# Binder variants against a metal-sensing transcriptional repressor

The target is a metal-sensing transcriptional repressor from Ktedonobacterales, possibly just one domain of it.

Target sequence: MDKQEKSERLKHIEELLSATRSMIERDEYCVDILSQTYQVRKEFEALEALMLKDHMHHCVPEGIKQDREQEVIDELLQLYTLVGNR

Starting minibinder sequence: GLSKREIAYATYERMLARQMRRASEMVNEVYNILLNYVSPKRARRVKRKFRKQITALVIRQLAEKLREMLEEIEQ

All structures and outcomes here were computed, not measured, with each effect judged by comparing predicted interfaces.

## 1. R22F

The replacement R22F, in the binder's first helix, was predicted to bind better. Arginine had lain against target Y80 and G84 and hydrogen-bonded to the G84 backbone. Phenylalanine gave up that bond but kept both neighbors and also reached target L52 and V83, while binder Q19 took over bonding to G84. An aromatic ring probably suits this largely nonpolar patch better than a charged group. This variant became the parent sequence.

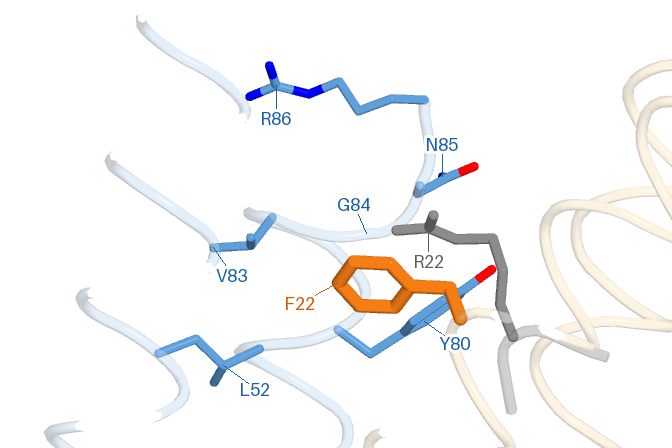
R22F is shown near target L52, Y80, V83 and G84, with the old side chain in gray, the new one in orange and target residues in blue. Here and below, any dashes link polar atoms that lie close in one sampled model; the text follows the consensus of the predictions, so the two can differ.

## 2. E29D

Shortening an acidic side chain in the first helix with E29D left the ranking essentially unchanged. Glutamate had touched target K53 and M56 and hydrogen-bonded to H57, whereas aspartate reached only M56. The lost contacts apparently contributed little, or were offset by small packing shifts elsewhere. The parent sequence kept E29.

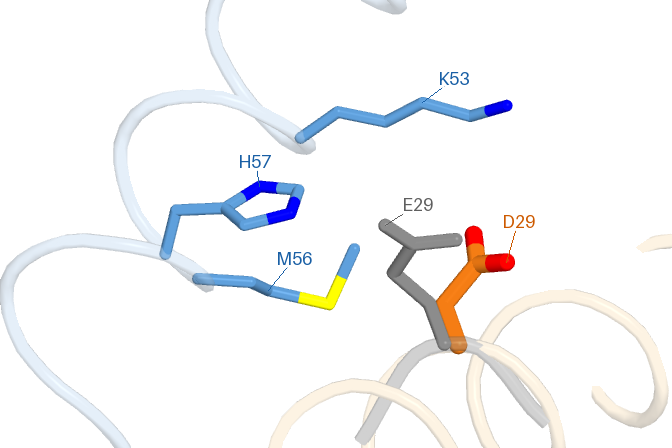
E29D is shown with target K53, M56 and H57.

## 3. Q19V and F50V

Together, Q19V and F50V ranked far worse and were discarded. In the parent sequence, Q19 on the first helix had hydrogen-bonded to target Y80 and the G84 backbone, and F50 on the second had covered target I73, L76 and L77. The variant could not be placed reliably on the target, so its contacts are unknown. Valine lacks both glutamine's polar group and phenylalanine's reach, and either loss could have mattered.

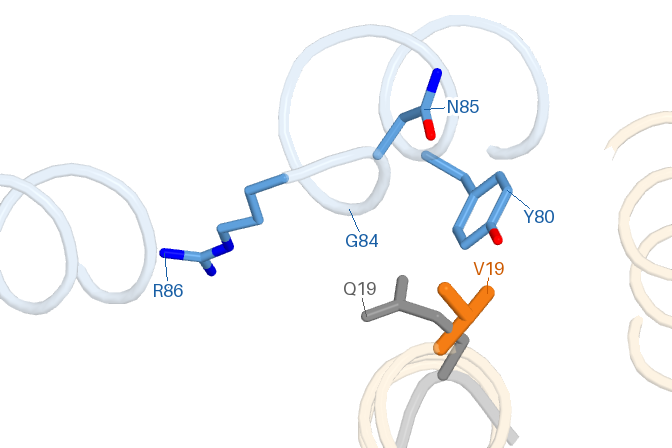
Q19V is shown with target Y80, G84, N85 and R86.

## 4. Q19N and L62A

The variant carrying Q19N and L62A came out ahead in the prediction. Asparagine traded glutamine's hydrogen bonds to target Y80 and G84 for bonds to N85 and the R86 backbone, and nestled against Y80 and N85. Nearby, binder F22 lost contact with Y80. Position 62, in the second helix, had no consistent target contact before or after.

The shorter amide may fit the target's C-terminal loop better, although neither replacement was tried alone. Both joined R22F in the parent sequence.

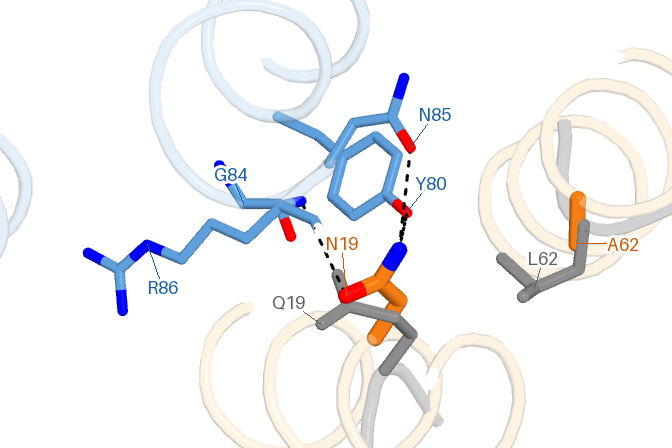
Q19N and L62A are shown with target Y80, G84, N85 and R86.

## 5. K49S

K49S, in the second helix, was computed to be roughly neutral. Lysine had hydrogen-bonded to target Q70 and rested against I73, while the much shorter serine only grazed I73. The lysine's contacts therefore seemed dispensable, but removing them brought no gain, and K49 stayed.

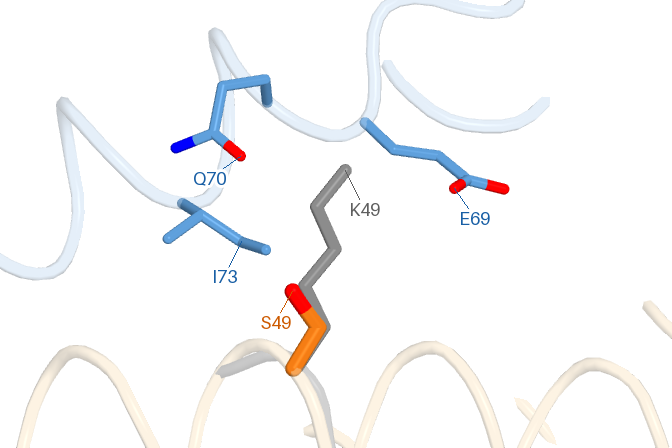
K49S is shown with target E69, Q70 and I73.

## 6. Q61L

With Q61L, further along the second helix, predicted binding hardly changed. Glutamine had hydrogen-bonded to target T81 and N85. Leucine could form neither bond but still lay against N85. Such bonds may be worth little when water can supply them equally well. The replacement was not kept.

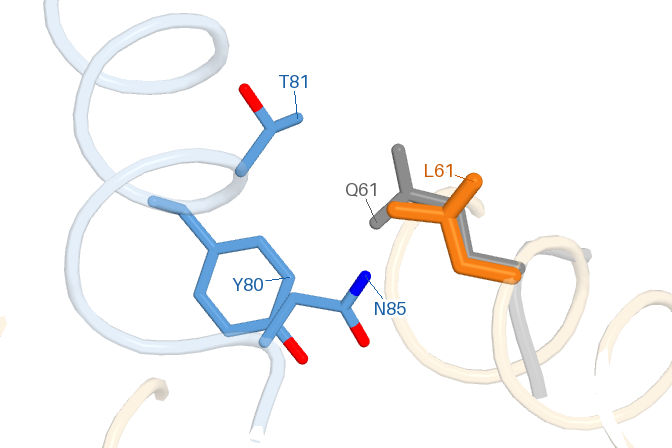
Q61L is shown with target Y80, T81 and N85.

## 7. N36G and Y37H

The pair N36G and Y37H, late in the first helix, ranked about level with the parent sequence. Neither asparagine nor glycine at 36 engaged the target consistently. Histidine at 37 met target P61 and K65 just as tyrosine had, suggesting that a smaller ring could cover the same surface. Neither replacement was adopted.

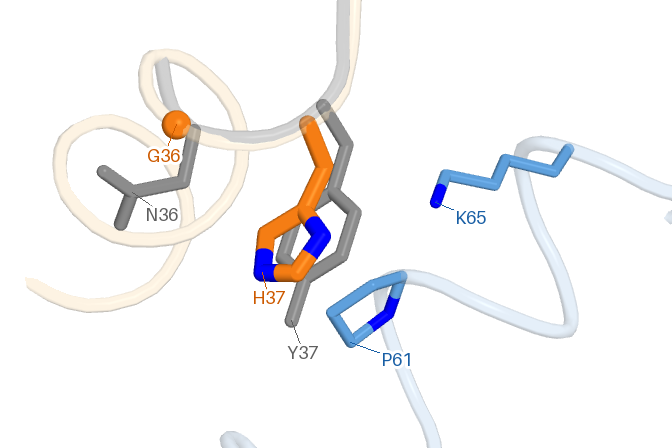
Y37H and N36G are shown with target P61 and K65.

## 8. Y37H

On its own, Y37H also made no appreciable difference to the prediction. The ring again stayed against target P61 and K65. Binder V30 gained contact with target L76, and binder R42 and V46 with target I64, while binder I33 lost target V60. These shifts brought no evident net benefit, and Y37 remained.

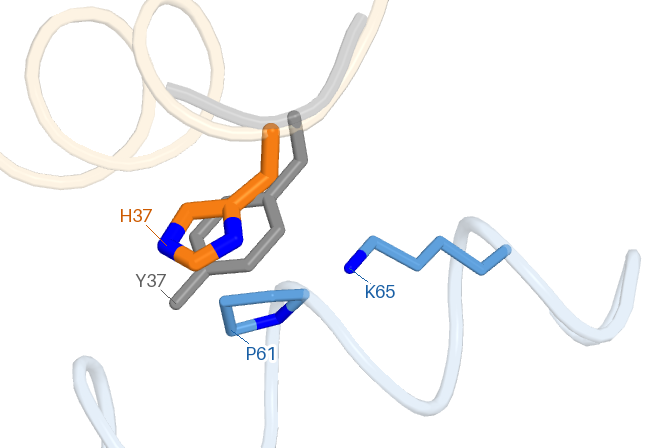
Y37H is shown with target P61 and K65.

## 9. N32R and K49S

Combining N32R with K49S gave a near tie in the ranking. Position 32, in the first helix, found no lasting target partner as asparagine or arginine. Serine at 49 again lost the hydrogen bond to target Q70 and only brushed I73, a loss already tolerated in variant 5. The parent sequence was unchanged.

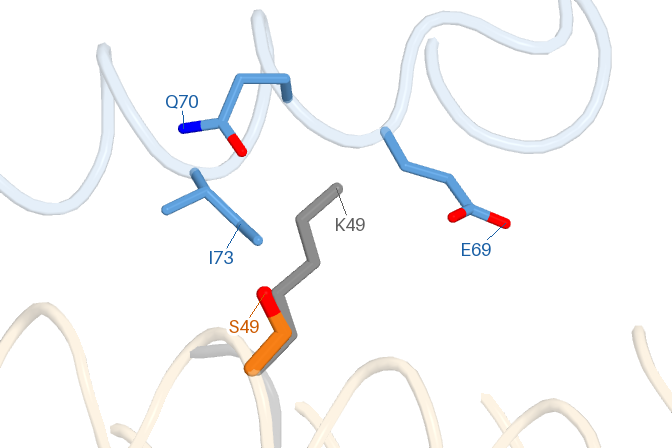
K49S is shown with target E69, Q70 and I73.

## 10. F22S and Q61F

F22S with Q61F was predicted to bind far worse and was dropped. Phenylalanine at 22 had covered target L52, V83 and G84, but serine made only glancing contact with Y80 and G84. Binder N19 also lost its packing against target Y80 and N85. The new ring at 61 lay against target T81 and N85 without glutamine's hydrogen bonds.

Uncovering the nonpolar patch is a plausible cause, especially as leucine had tolerated losing those bonds at 61. A penalty from the bulkier F61 cannot be excluded.

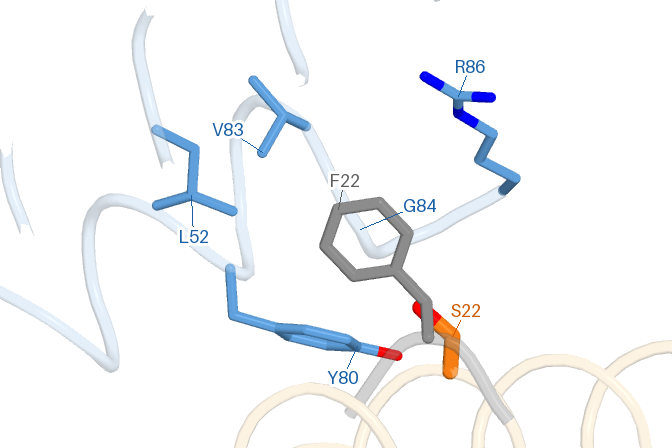
F22S is shown with target L52, Y80, V83, G84 and R86.

## 11. Y37H and K49S

When Y37H and K49S were combined, the variant came out neither ahead nor behind in the prediction. Histidine preserved tyrosine's contacts with target P61 and K65. Serine lost lysine's bond to target Q70 and merely skimmed E69 and I73. Each replacement had been neutral alone, and the pair was likewise left out.

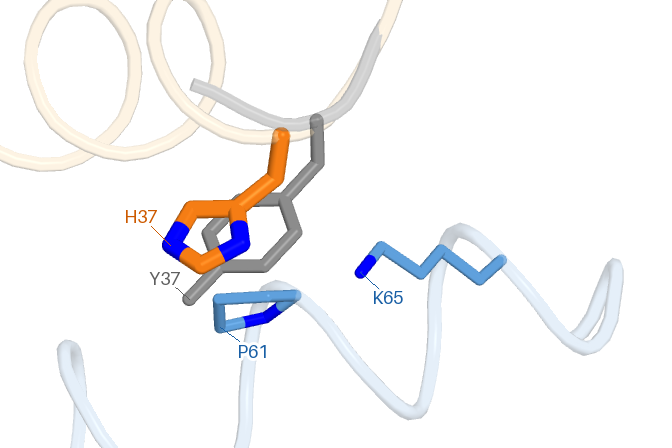
Y37H is shown with target P61 and K65.

## 12. N32R

N32R alone was predicted to bind about as well as the parent sequence. Neither the original amide nor the longer, positively charged arginine held a contact with the target, which probably explains the indifference. N32 was retained.

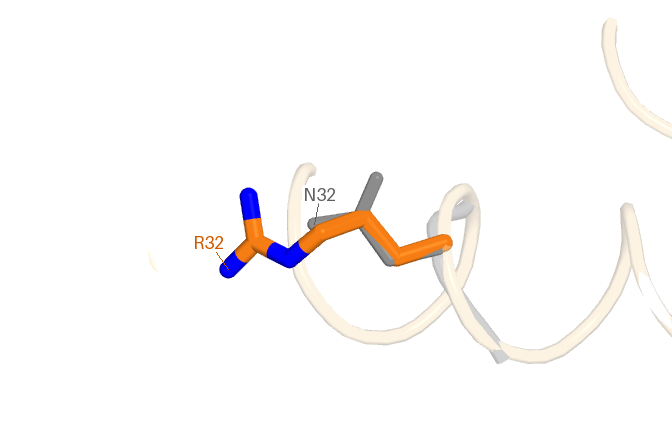
N32R is shown with no target residue close enough to be drawn.

## 13. Y37H and K41E

Pairing Y37H with K41E had no clear effect on the ranking. Histidine once more took tyrosine's place against target P61 and K65. Position 41, early in the second helix, lacked a regular target partner with either charge, so the reversal apparently had little to act on. Neither replacement was carried forward.

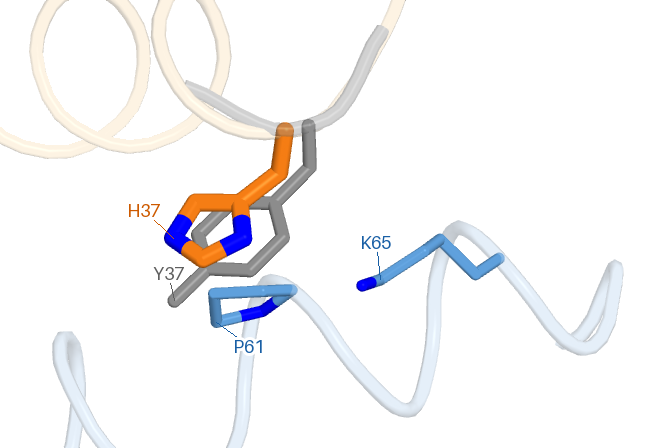
Y37H is shown with target P61 and K65.

## 14. M15E

The first-helix replacement M15E was computed to be neither favorable nor unfavorable. Methionine had only just reached target R86, and glutamate did the same. An acid near an arginine might have formed a salt bridge, but none appeared in the model. M15 stayed.

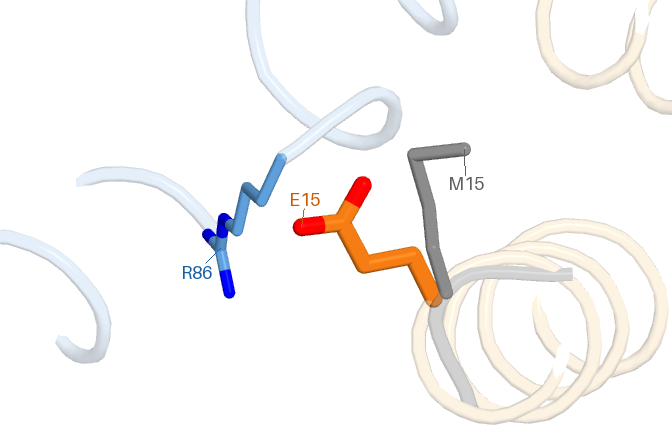
M15E is shown with target R86.

## 15. R42Y

For R42Y, early in the second helix, predicted binding stayed about the same. Arginine had formed salt bridges with target D67 and E69. Tyrosine instead leaned against target I64 and hydrogen-bonded to E69, so the new packing and polar contact may have made up for the lost charge pairing. The parent sequence kept R42.

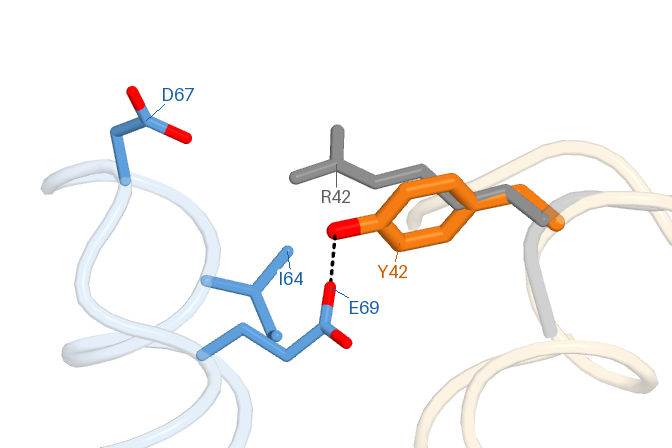
R42Y is shown with target I64, D67 and E69.

## 16. F50I and V58A

F50I and V58A, both in the second helix, came out far behind in the prediction and were rejected. Phenylalanine had spanned target I73, L76 and L77, whereas isoleucine reached only I73. Alanine at 58 still touched target Y80, as valine had, but binder N19 lost its packing on Y80 and its contacts with N85.

As in variant 3, a smaller, branched side chain at 50 accompanied a large drop. This suggests that the ring's breadth mattered, although both variants carried another replacement.

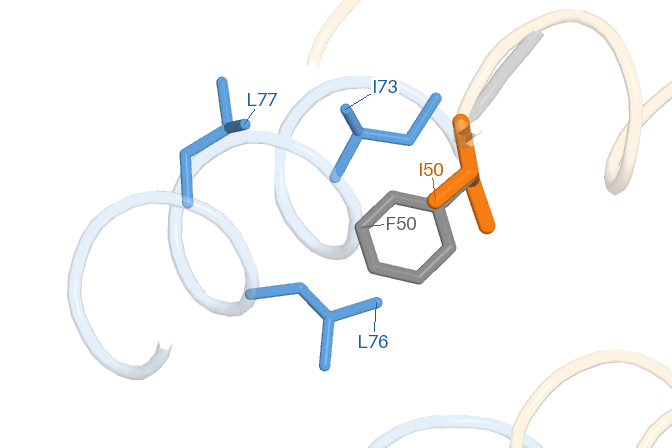
F50I is shown with target I73, L76 and L77.

## 17. F22M

F22M was computed to be unfavorable. Methionine kept phenylalanine's contacts with target V83 and G84 but missed L52, and binder N19 lost its hydrogen bonds to target N85 and the R86 backbone. Nonpolar character alone thus seemed insufficient: the rigid ring may both bridge the patch and help position N19. F22 remained.

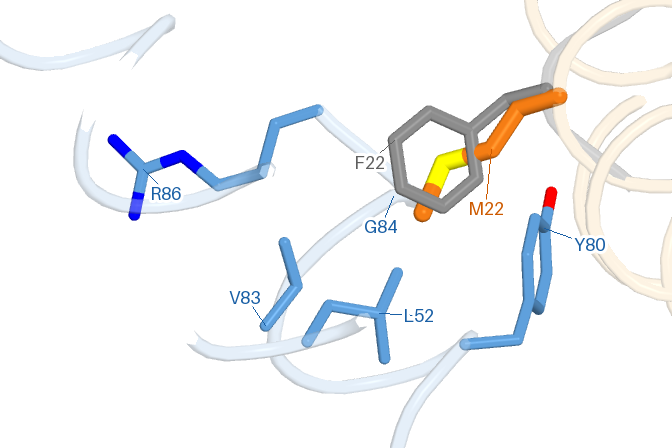
F22M is shown with target L52, Y80, V83, G84 and R86.

## 18. N19E

N19E ranked worse than the parent sequence, which kept its asparagine. That residue had bonded to target N85 and the R86 backbone, while glutamate bonded only to Y80. Binder R18 also lost its bond to the R86 backbone. Glutamate is longer and, when charged, cannot donate a side-chain hydrogen bond, so it probably fitted this loop less well.

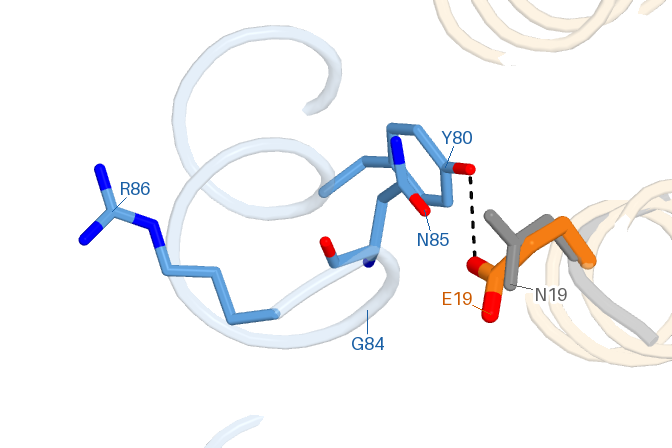
N19E is shown with target Y80, G84, N85 and R86.

## 19. Y37F and V58P

The variant with Y37F and V58P was predicted to bind worse and was set aside. Phenylalanine kept tyrosine's contacts with target P61 and K65, and proline, like valine, touched target Y80. However, binder N19 lost its packing against target Y80 and N85 and its bond to the R86 backbone. Proline may have distorted the second helix, since it lacks the backbone NH that helical hydrogen bonding uses, but it was not tested separately.

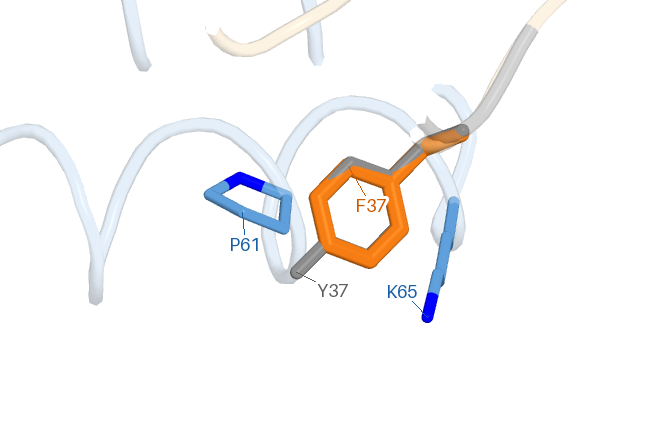
Y37F is shown with target P61 and K65.

## What the predictions favor for this target

The best design overall was variant 4, carrying Q19N, R22F and L62A. It ranked far better than the starting design, and its interface was predicted with confidence.

Final sequence: GLSKREIAYATYERMLARNMRFASEMVNEVYNILLNYVSPKRARRVKRKFRKQITALVIRQAAEKLREMLEEIEQ

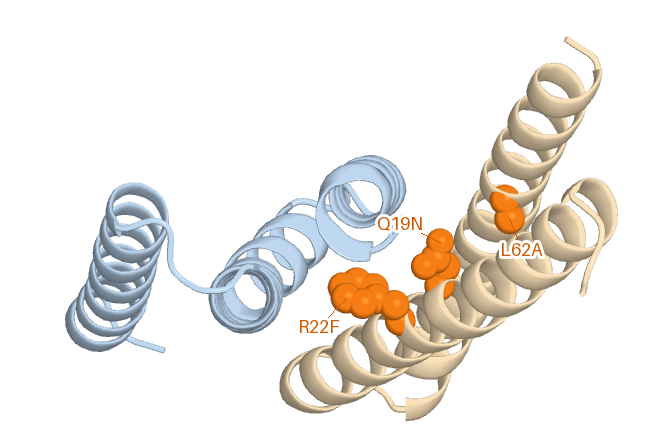
The whole final complex is shown with the target in pale blue, the binder in pale orange and side chains that differ from the start as orange spheres.

The predictions favored careful fitting around the target's C-terminal end. At binder position 22, phenylalanine spanning target L52, V83 and G84 did better than arginine or methionine. At 19, they favored the short amide of asparagine, bonded to target N85 and the R86 backbone, over glutamate. Its advantage over glutamine was seen only alongside L62A.

The modelled core was nonpolar. Binder F50 covered target I73, L76 and L77, while binder M26, I54, L57 and V58 gathered around target Y80, and binder I33 and L34 met target V60. Of these, only F50 and V58 were varied, always alongside another replacement, and the results favored keeping both.

Elsewhere, the predictions were permissive. Binder positions 29, 37, 42, 49 and 61 each accepted a different side chain, even at the cost of hydrogen bonds or salt bridges, and changes at 15, 32, 36 and 41 offered no gain. They argued against giving up the ring at 22 or putting glutamate at 19 and, less directly, against shrinking F50 or placing proline within the second helix.